Binder design review: a Caenorhabditis japonica death domain-containing protein

The binder covered a mostly helical surface of a death domain-containing protein from Caenorhabditis japonica, where exposed phenylalanines and small nonpolar side chains lay among lysines and arginines, with loops at the edges. The starting design was a helical minibinder of 93 residues.

Target sequence, possibly a single domain of the protein: MGEPLNLSQITLISFMKRDILQQICDILDTDNTWETIAAYMPGIHLKDVEACKKFASFSQSPSKLLLRVWCAKGYTTNHLYQLFAKTKLIRLMRIIKPEVNEKFYYLEDKVLNLSKKSTKPKVNPPGSQSASRCKKTESKESSPAPTQSTS

Starting binder sequence: EEEEEEEEEEEEYVKKERFEIYQILRKNKDKISSKGMVLTIILLDALEDENFEKFFKMFKKFENYVKKSGNPILSEIYRIFRRVYRFLRRRRR

In silico complex, binder last:
């Protein structure tokens, strides 16, 4: 886990294109996702997260502050891609992809295959449903109530 | 047209100095407290966002912190930020 600054095809997190970093941070700041991923970030300790929270008012974005702290510890866009893969944040993987060394692109397929395993269609035999072609008993997914898992 | 060229020159200079500070932080991450790290990052963030008012304000807070801490790594970073501060002040007078 040492210093990951391998200069061949390496981009430090803070030096990626500004619009890409901003898109990432906008998503990470939603629903405190940045705090969730902090637990998976090597080199980031609880004190770093606490500092990012305390100083968020001086920054536009607590996630941007966190990512820049991580950058200052030597982590790159490739590490951020790997983090997004580990936490299954496919949308963020796609957003950061232009900043990532192509040798890591296989991680997206890996995450998608894990999704396929959990979502493999185990539908009923098709013959039993052909007569009811529009059952329309579509449960309105009464979307779940807001979760109380934060804080 | 000359303002546009000066803005590009300014952007390149500031980017160069930001990069230098990140290299110092990376080499010395175990010798800098979380507070010192975050304060440094806040200044770097202000420079990247071209929020120079915030940079000027936070530079003063950083200067005071560095003097109290006595950390030679932060003193090196402070001298770089001081160069950037003086460069930006000249252009805004």

Every structure, and every gain, loss or tie described here, was computed rather than measured. Each step made one replacement in the template, meaning the best design up to that point.

Step 1. Binder aspartate 49, in the second helix, was changed to glutamate. The aspartate had formed a salt bridge with target Lys64. In the glutamate variant, the binder's predicted hold on the target was essentially unchanged. Glu49 made the same bridge, suggesting that the flexible lysine could meet an acid of either length. The template kept Asp49.

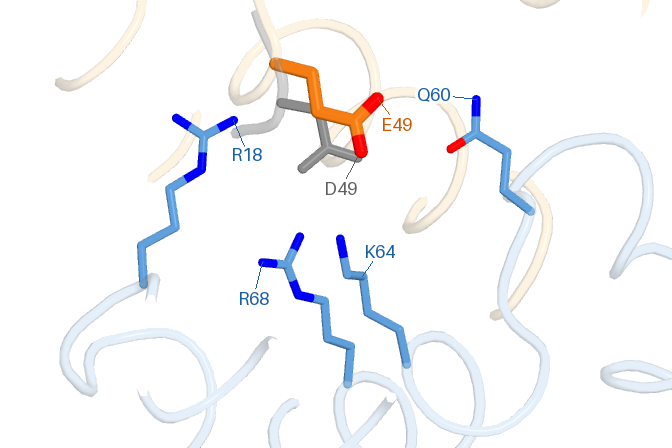
Aspartate 49 to glutamate near target Arg18, Gln60, Lys64 and Arg68, with the old side chain in gray, the new one in orange and target residues in blue. Dashes in these pictures mark polar contacts in a single prediction; only those that persist from model to model count as bonds in the text.

Step 2. Binder methionine 37, in the second helix and only grazing target Val69 and Ala72, was changed to glycine. With this replacement applied, predicted binding was reduced, and Met37 stayed. The variant could not be placed reliably on the target, so its contacts were unknown. Glycine removes the nonpolar side chain and tends to loosen a helix, and either effect might have mattered.

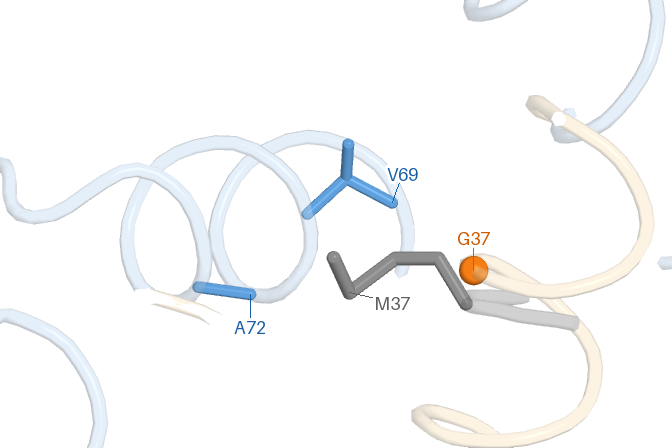
Methionine 37 to glycine, with target Val69 and Ala72.

Step 3. Binder methionine 37, with its light touch on target Val69 and Ala72, was next changed to glutamate. The modelled interaction lost a great deal of strength against the template, which was retained. Again no dependable binding arrangement emerged. Glutamate suits a helix better than glycine does, so the two results together suggested a need for nonpolar character here, with an added penalty for a charge beside those nonpolar target residues.

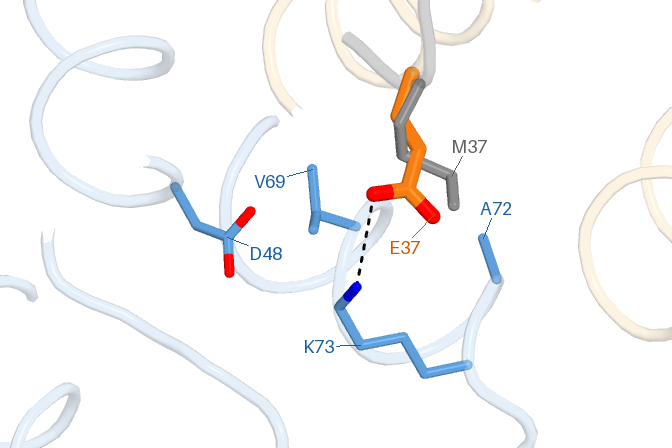
Methionine 37 to glutamate, with target Asp48, Val69, Ala72 and Lys73.

Step 4. Binder glutamate 50, a loop residue that formed a salt bridge with target Arg18, was changed to tyrosine. Predicted binding held about steady versus the template. Tyr50 found no lasting contact with the target, which implied that the bridge had contributed little, as is common for ion pairs exposed to water. The replacement was not adopted.

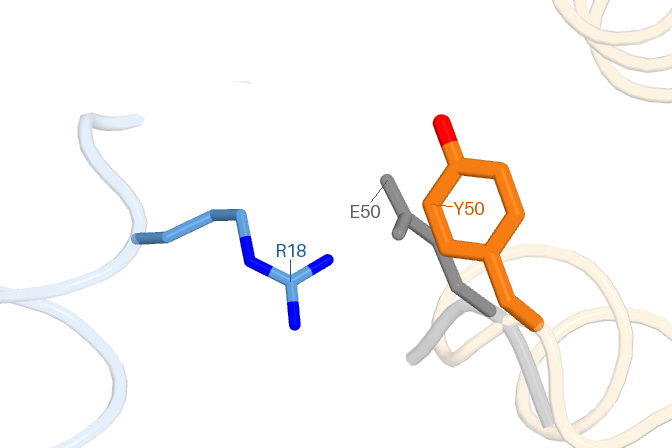
Glutamate 50 to tyrosine, with target Arg18.

Step 5. Binder leucine 25, which rested against target Ala72 from the first helix, was changed to tyrosine. In this variant, the computed hold on the target was weaker, and Leu25 was kept. The position of the binder became uncertain, leaving no contacts to explain the loss. A long, rigid ring with a polar tip may have fitted poorly where leucine had lain close to a small alanine.

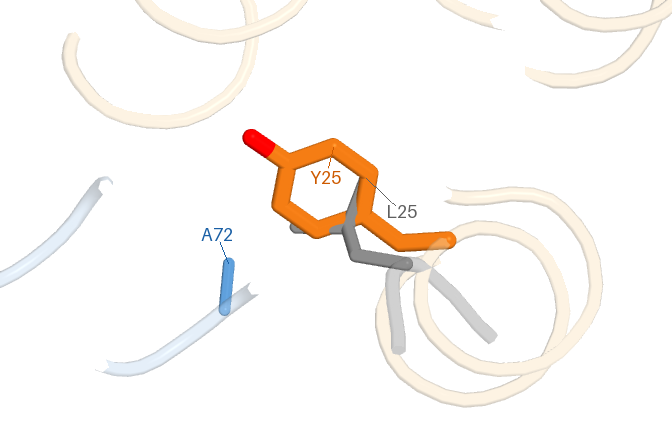
Leucine 25 to tyrosine, with target Ala72.

Step 6. Binder aspartate 45, in the second helix, was changed to proline. The aspartate had hydrogen-bonded to target Ser59 and lain against target Arg68, forming a salt bridge with it. With proline in place, binding was predicted to be reduced, so Asp45 remained. No trustworthy model of the complex resulted. Proline both removes the charge and interrupts helical hydrogen bonding, and this step could not separate the two possible causes.

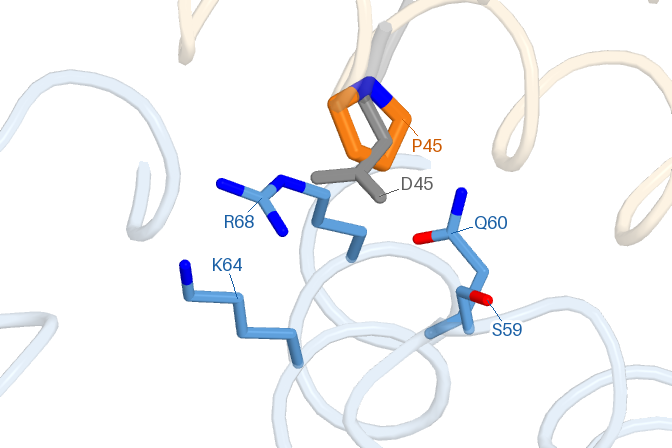
Aspartate 45 to proline, with target Ser59, Gln60, Lys64 and Arg68.

Step 7. Binder lysine 54, in the third helix, was changed to serine. The lysine had leaned on target Phe58 and hydrogen-bonded to its backbone. The serine variant's modelled interaction kept roughly the strength of the template. The short serine made no persistent target contact, so the lysine's interactions appeared dispensable, perhaps because binder Ile42 and Met58 also covered that ring. The template was left as it was.

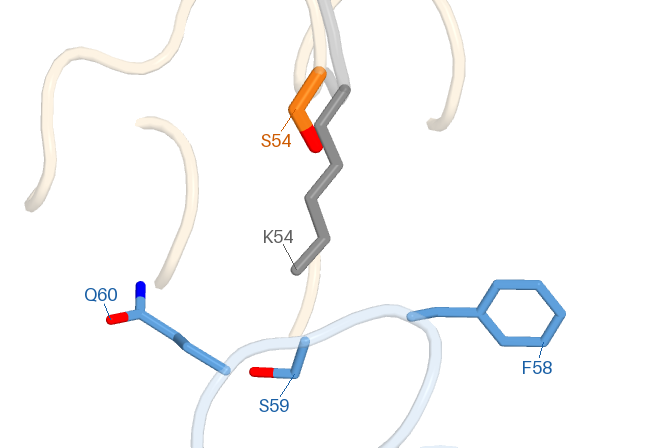
Lysine 54 to serine, with target Phe58, Ser59 and Gln60.

Step 8. Binder arginine 26, in the first helix, was changed to isoleucine. The arginine had lain against target Gly74, and its backbone had hydrogen-bonded to the backbone of target Ala72. Predicted binding improved over the template. Ile26 preserved both interactions and added nonpolar contact with target Leu12 and Ala72. A branched hydrocarbon side chain probably filled this greasy corner better than a flexible, charged one. Ile26 entered the template.

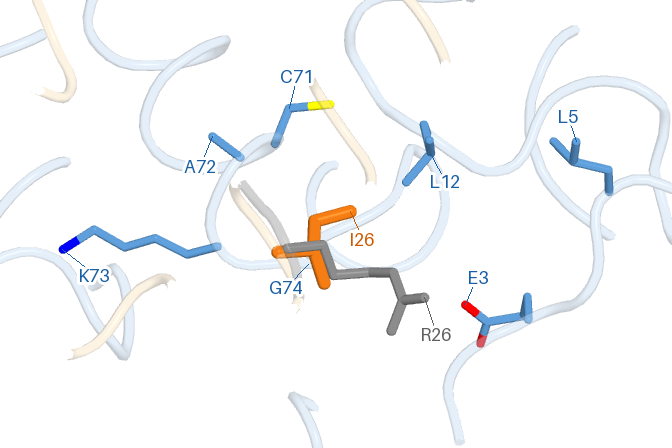
Arginine 26 to isoleucine, with target residues including Leu12, Cys71, Ala72, Lys73 and Gly74.

Step 9. Binder leucine 39, which sat against target Phe55 from the second helix, was changed to methionine. In the methionine variant, the predicted hold on the target was about the same. Met39 only brushed the ring, while binder Glu48 gained a salt bridge with target Arg18. These shifts may have offset each other, or both may have been minor. Leu39 was retained.

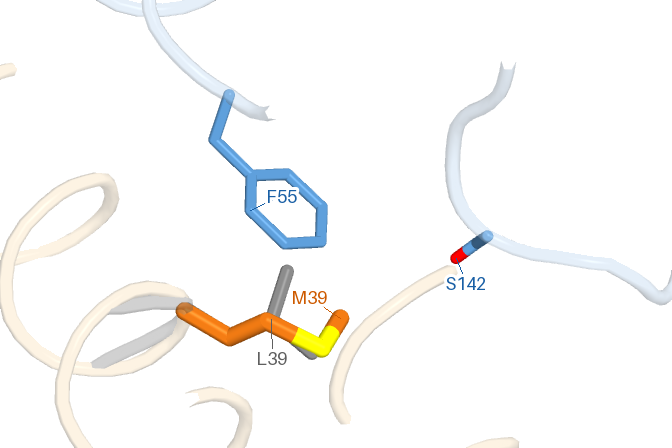
Leucine 39 to methionine, with target Phe55 and Ser142 and the old binder laid onto the new pose.

Step 10. Binder glutamate 48, in the second helix, was changed to tyrosine. The glutamate had lain along target Arg68 in a salt bridge, and its backbone had hydrogen-bonded to target Arg18. With tyrosine applied, predicted binding was greatly reduced, and Glu48 stayed. Tyr48 kept the backbone bond and touched both arginines, but the bridge was gone. Binder Met37 also lost contact with target Ala72, and binder Ile42 with target Phe55 and Phe58, suggesting that the charge pair had helped seat the whole helix.

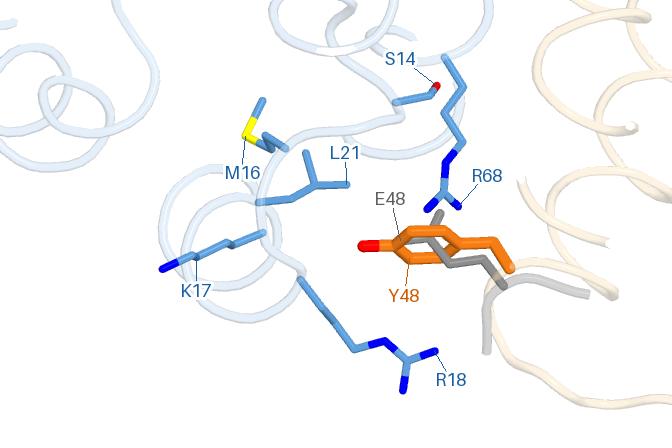
Glutamate 48 to tyrosine, with target residues including Ser14, Arg18 and Arg68.

Step 11. Binder glutamate 48, the salt-bridge partner of target Arg68, was then changed to arginine. The computed interaction lost much of its strength against the template, and the replacement was discarded. Arg48 hydrogen-bonded to the backbone of target Ser14 but brought a positive charge close to Arg68. Binder Asp45 lost its hydrogen bond to target Ser59, and binder Asp49 its bridge to target Lys64. As with tyrosine, the missing acid was the likely cause, here joined by repulsion.

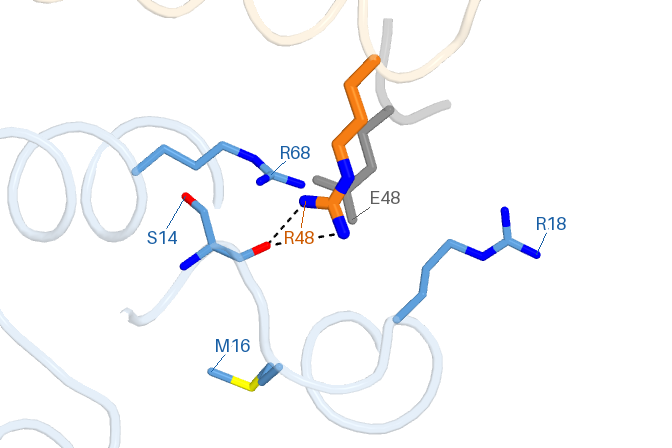
Glutamate 48 to arginine, with target Ser14, Met16, Arg18 and Arg68.

Step 12. Binder isoleucine 26, in contact with target Leu12, Ala72 and Gly74, was changed to valine. Predicted binding deteriorated versus the template, so Ile26 was kept. Valine, one carbon smaller, held the backbone hydrogen bond and still touched Ala72 and Gly74, but it fell short of Leu12. Arginine had also missed Leu12, which made that contact the most plausible source of isoleucine's advantage.

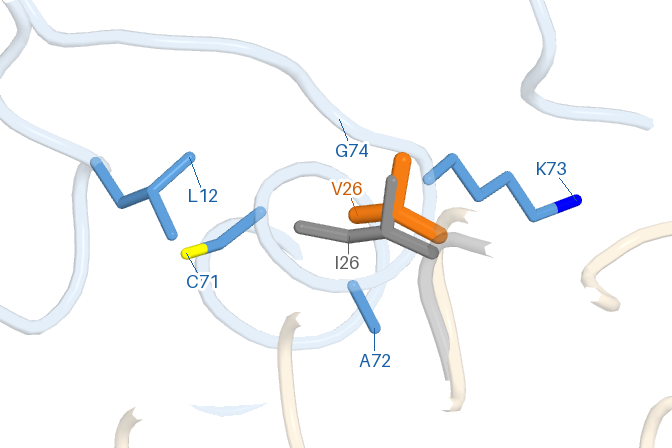
Isoleucine 26 to valine, with target Leu12, Cys71, Ala72, Lys73 and Gly74.

Step 13. Binder lysine 35, in the second helix, was changed to aspartate. The lysine had touched target Phe55 and stood near the like charge of target Lys54. In the aspartate variant, the predicted hold on the target was stronger. Asp35 stayed against Phe55 and formed a salt bridge with that lysine. Turning repulsion into attraction apparently outweighed the loss of the hydrogen bond between binder Asp45 and target Ser59. Asp35 was carried forward alongside Ile26.

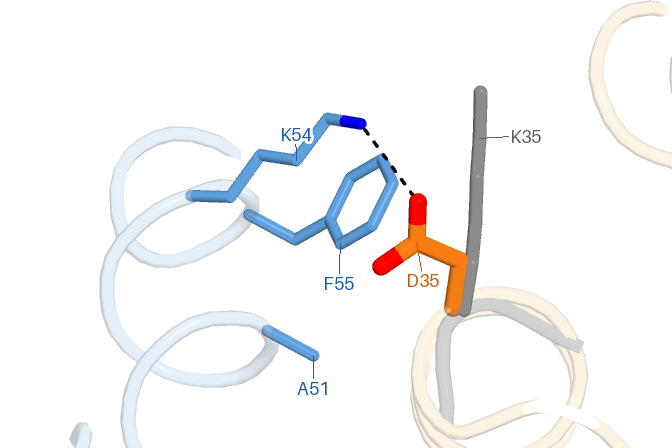
Lysine 35 to aspartate, with target Ala51, Lys54 and Phe55.

Step 14. Binder glutamate 48, still bridged to target Arg68, was changed to tyrosine in the template that now carried Asp35. With this replacement applied, modelled binding was sharply reduced, and the template stood. Tyr48 lay against target Arg18 and hydrogen-bonded to it, but no longer engaged Arg68, and binder Ile41 lost contact with target Leu65. The new bridge at binder position 35 evidently could not substitute for this one.

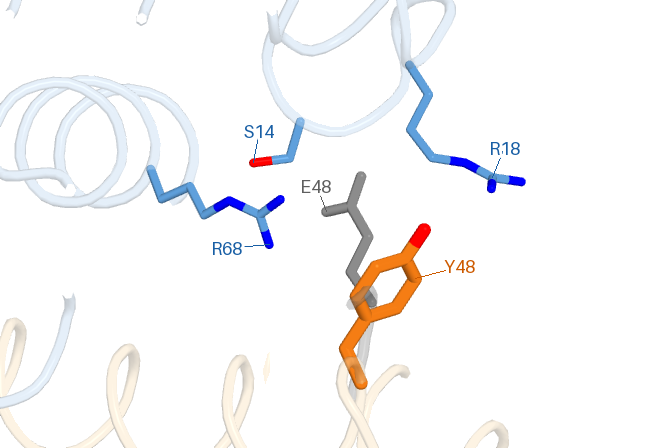
Glutamate 48 to tyrosine, with target Ser14, Arg18 and Arg68.

Step 15. Binder isoleucine 41, which nestled against target Leu65, Arg68 and Val69 from the second helix, was changed to valine. The predicted interaction gained strength over the template. Val41 still met Arg68 and Val69 but not Leu65, and binder Asp45 gained a salt bridge with target Lys64. The smaller side chain may have let the helix settle into a better position for that pairing, although the contacts did not establish this. Val41 joined the template.

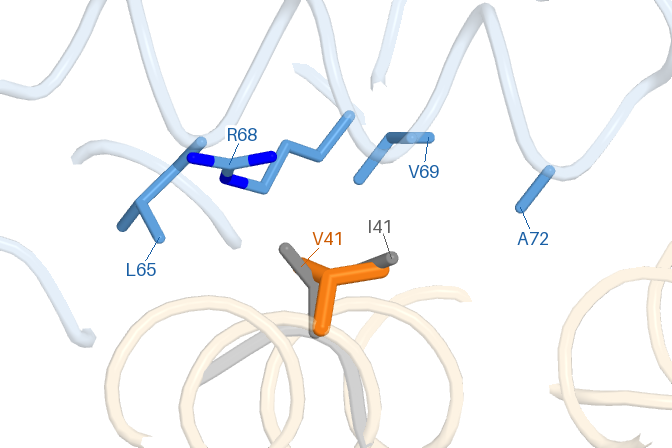
Isoleucine 41 to valine, with target Leu65, Arg68, Val69 and Ala72.

Step 16. Binder lysine 29, in the loop after the first helix, was changed to tyrosine. The lysine had lain alongside target Lys73 and hydrogen-bonded to its backbone. Computed binding stayed about level with the template. Tyr29 kept the contact without the hydrogen bond, and binder Asp45 came to rest against target Lys64. Either long side chain seemed adequate at this edge, and Lys29 remained.

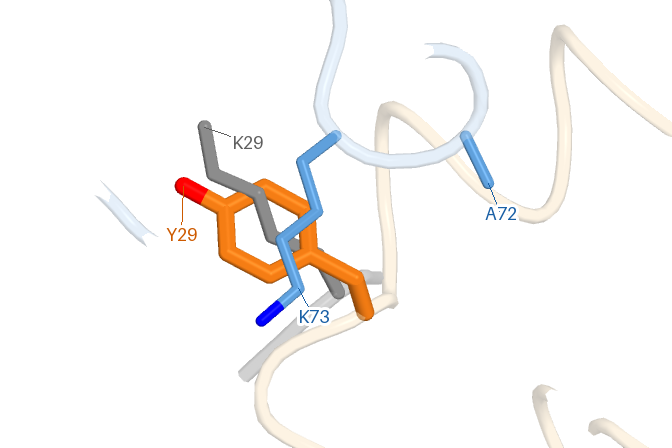
Lysine 29 to tyrosine, with target Ala72 and Lys73.

Step 17. Binder glutamate 48 was changed to tyrosine in the template containing Val41, where it bridged to target Arg68 and hydrogen-bonded through its backbone to target Arg18. In this variant, the predicted hold on the target was weaker, though the drop was less severe than in steps 10 and 14. Tyr48 kept the backbone bond and leaned on Arg18, while binder Asp45 shifted its close contact from target Arg68 to Lys64. Loss of the Arg68 bridge was again the probable cause, and Glu48 was kept.

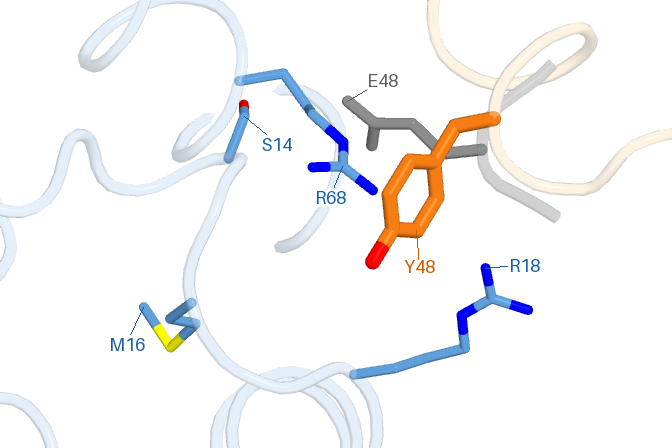
Glutamate 48 to tyrosine, with target Ser14, Met16, Arg18 and Arg68.

The best design overall carried arginine 26 to isoleucine, lysine 35 to aspartate and isoleucine 41 to valine. It was predicted to bind far better than the starting design, and its interface was modelled with confidence.

Final binder sequence: EEEEEEEEEEEEYVKKERFEIYQILIKNKDKISSDGMVLTVILLDALEDENFEKFFKMFKKFENYVKKSGNPILSEIYRIFRRVYRFLRRRRR

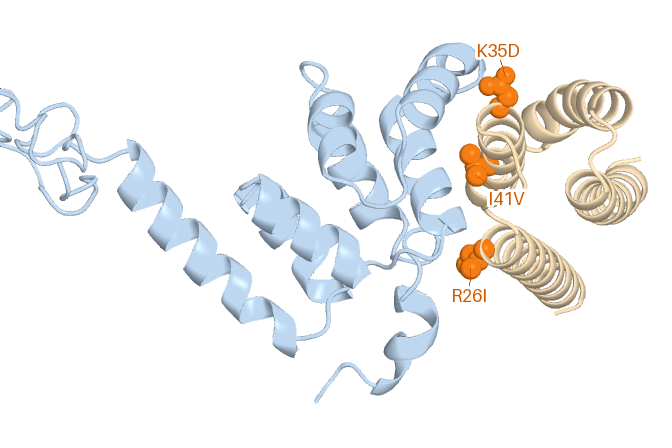
The whole final complex, with the target in pale blue, the binder in pale orange and the side chains that differ from the start as orange spheres.

For this target, the predictions favored acidic side chains facing its basic residues. The clearest case was binder Glu48 opposite target Arg68, along with binder Asp35 opposite target Lys54. Binder Asp45 bridged to both target Lys64 and Arg68, and either acid served at binder position 49.

The predictions also favored nonpolar side chains of closely matched size: isoleucine at binder position 26 to reach target Leu12, the smaller valine at 41 against target Arg68 and Val69, and Leu25 and Met37 around target Ala72. Binder Phe19 and Tyr22 covered target Phe15, and binder Val38 and Ile42 covered target Phe55, but these were never varied, so their importance was untested. Binder positions 29, 39, 50 and 54 each tolerated the alternative tried.

The binder choices that the predictions disfavored were lysine at 35, arginine or tyrosine at 48, glycine or glutamate at 37, tyrosine at 25, valine or arginine at 26, and proline at 45.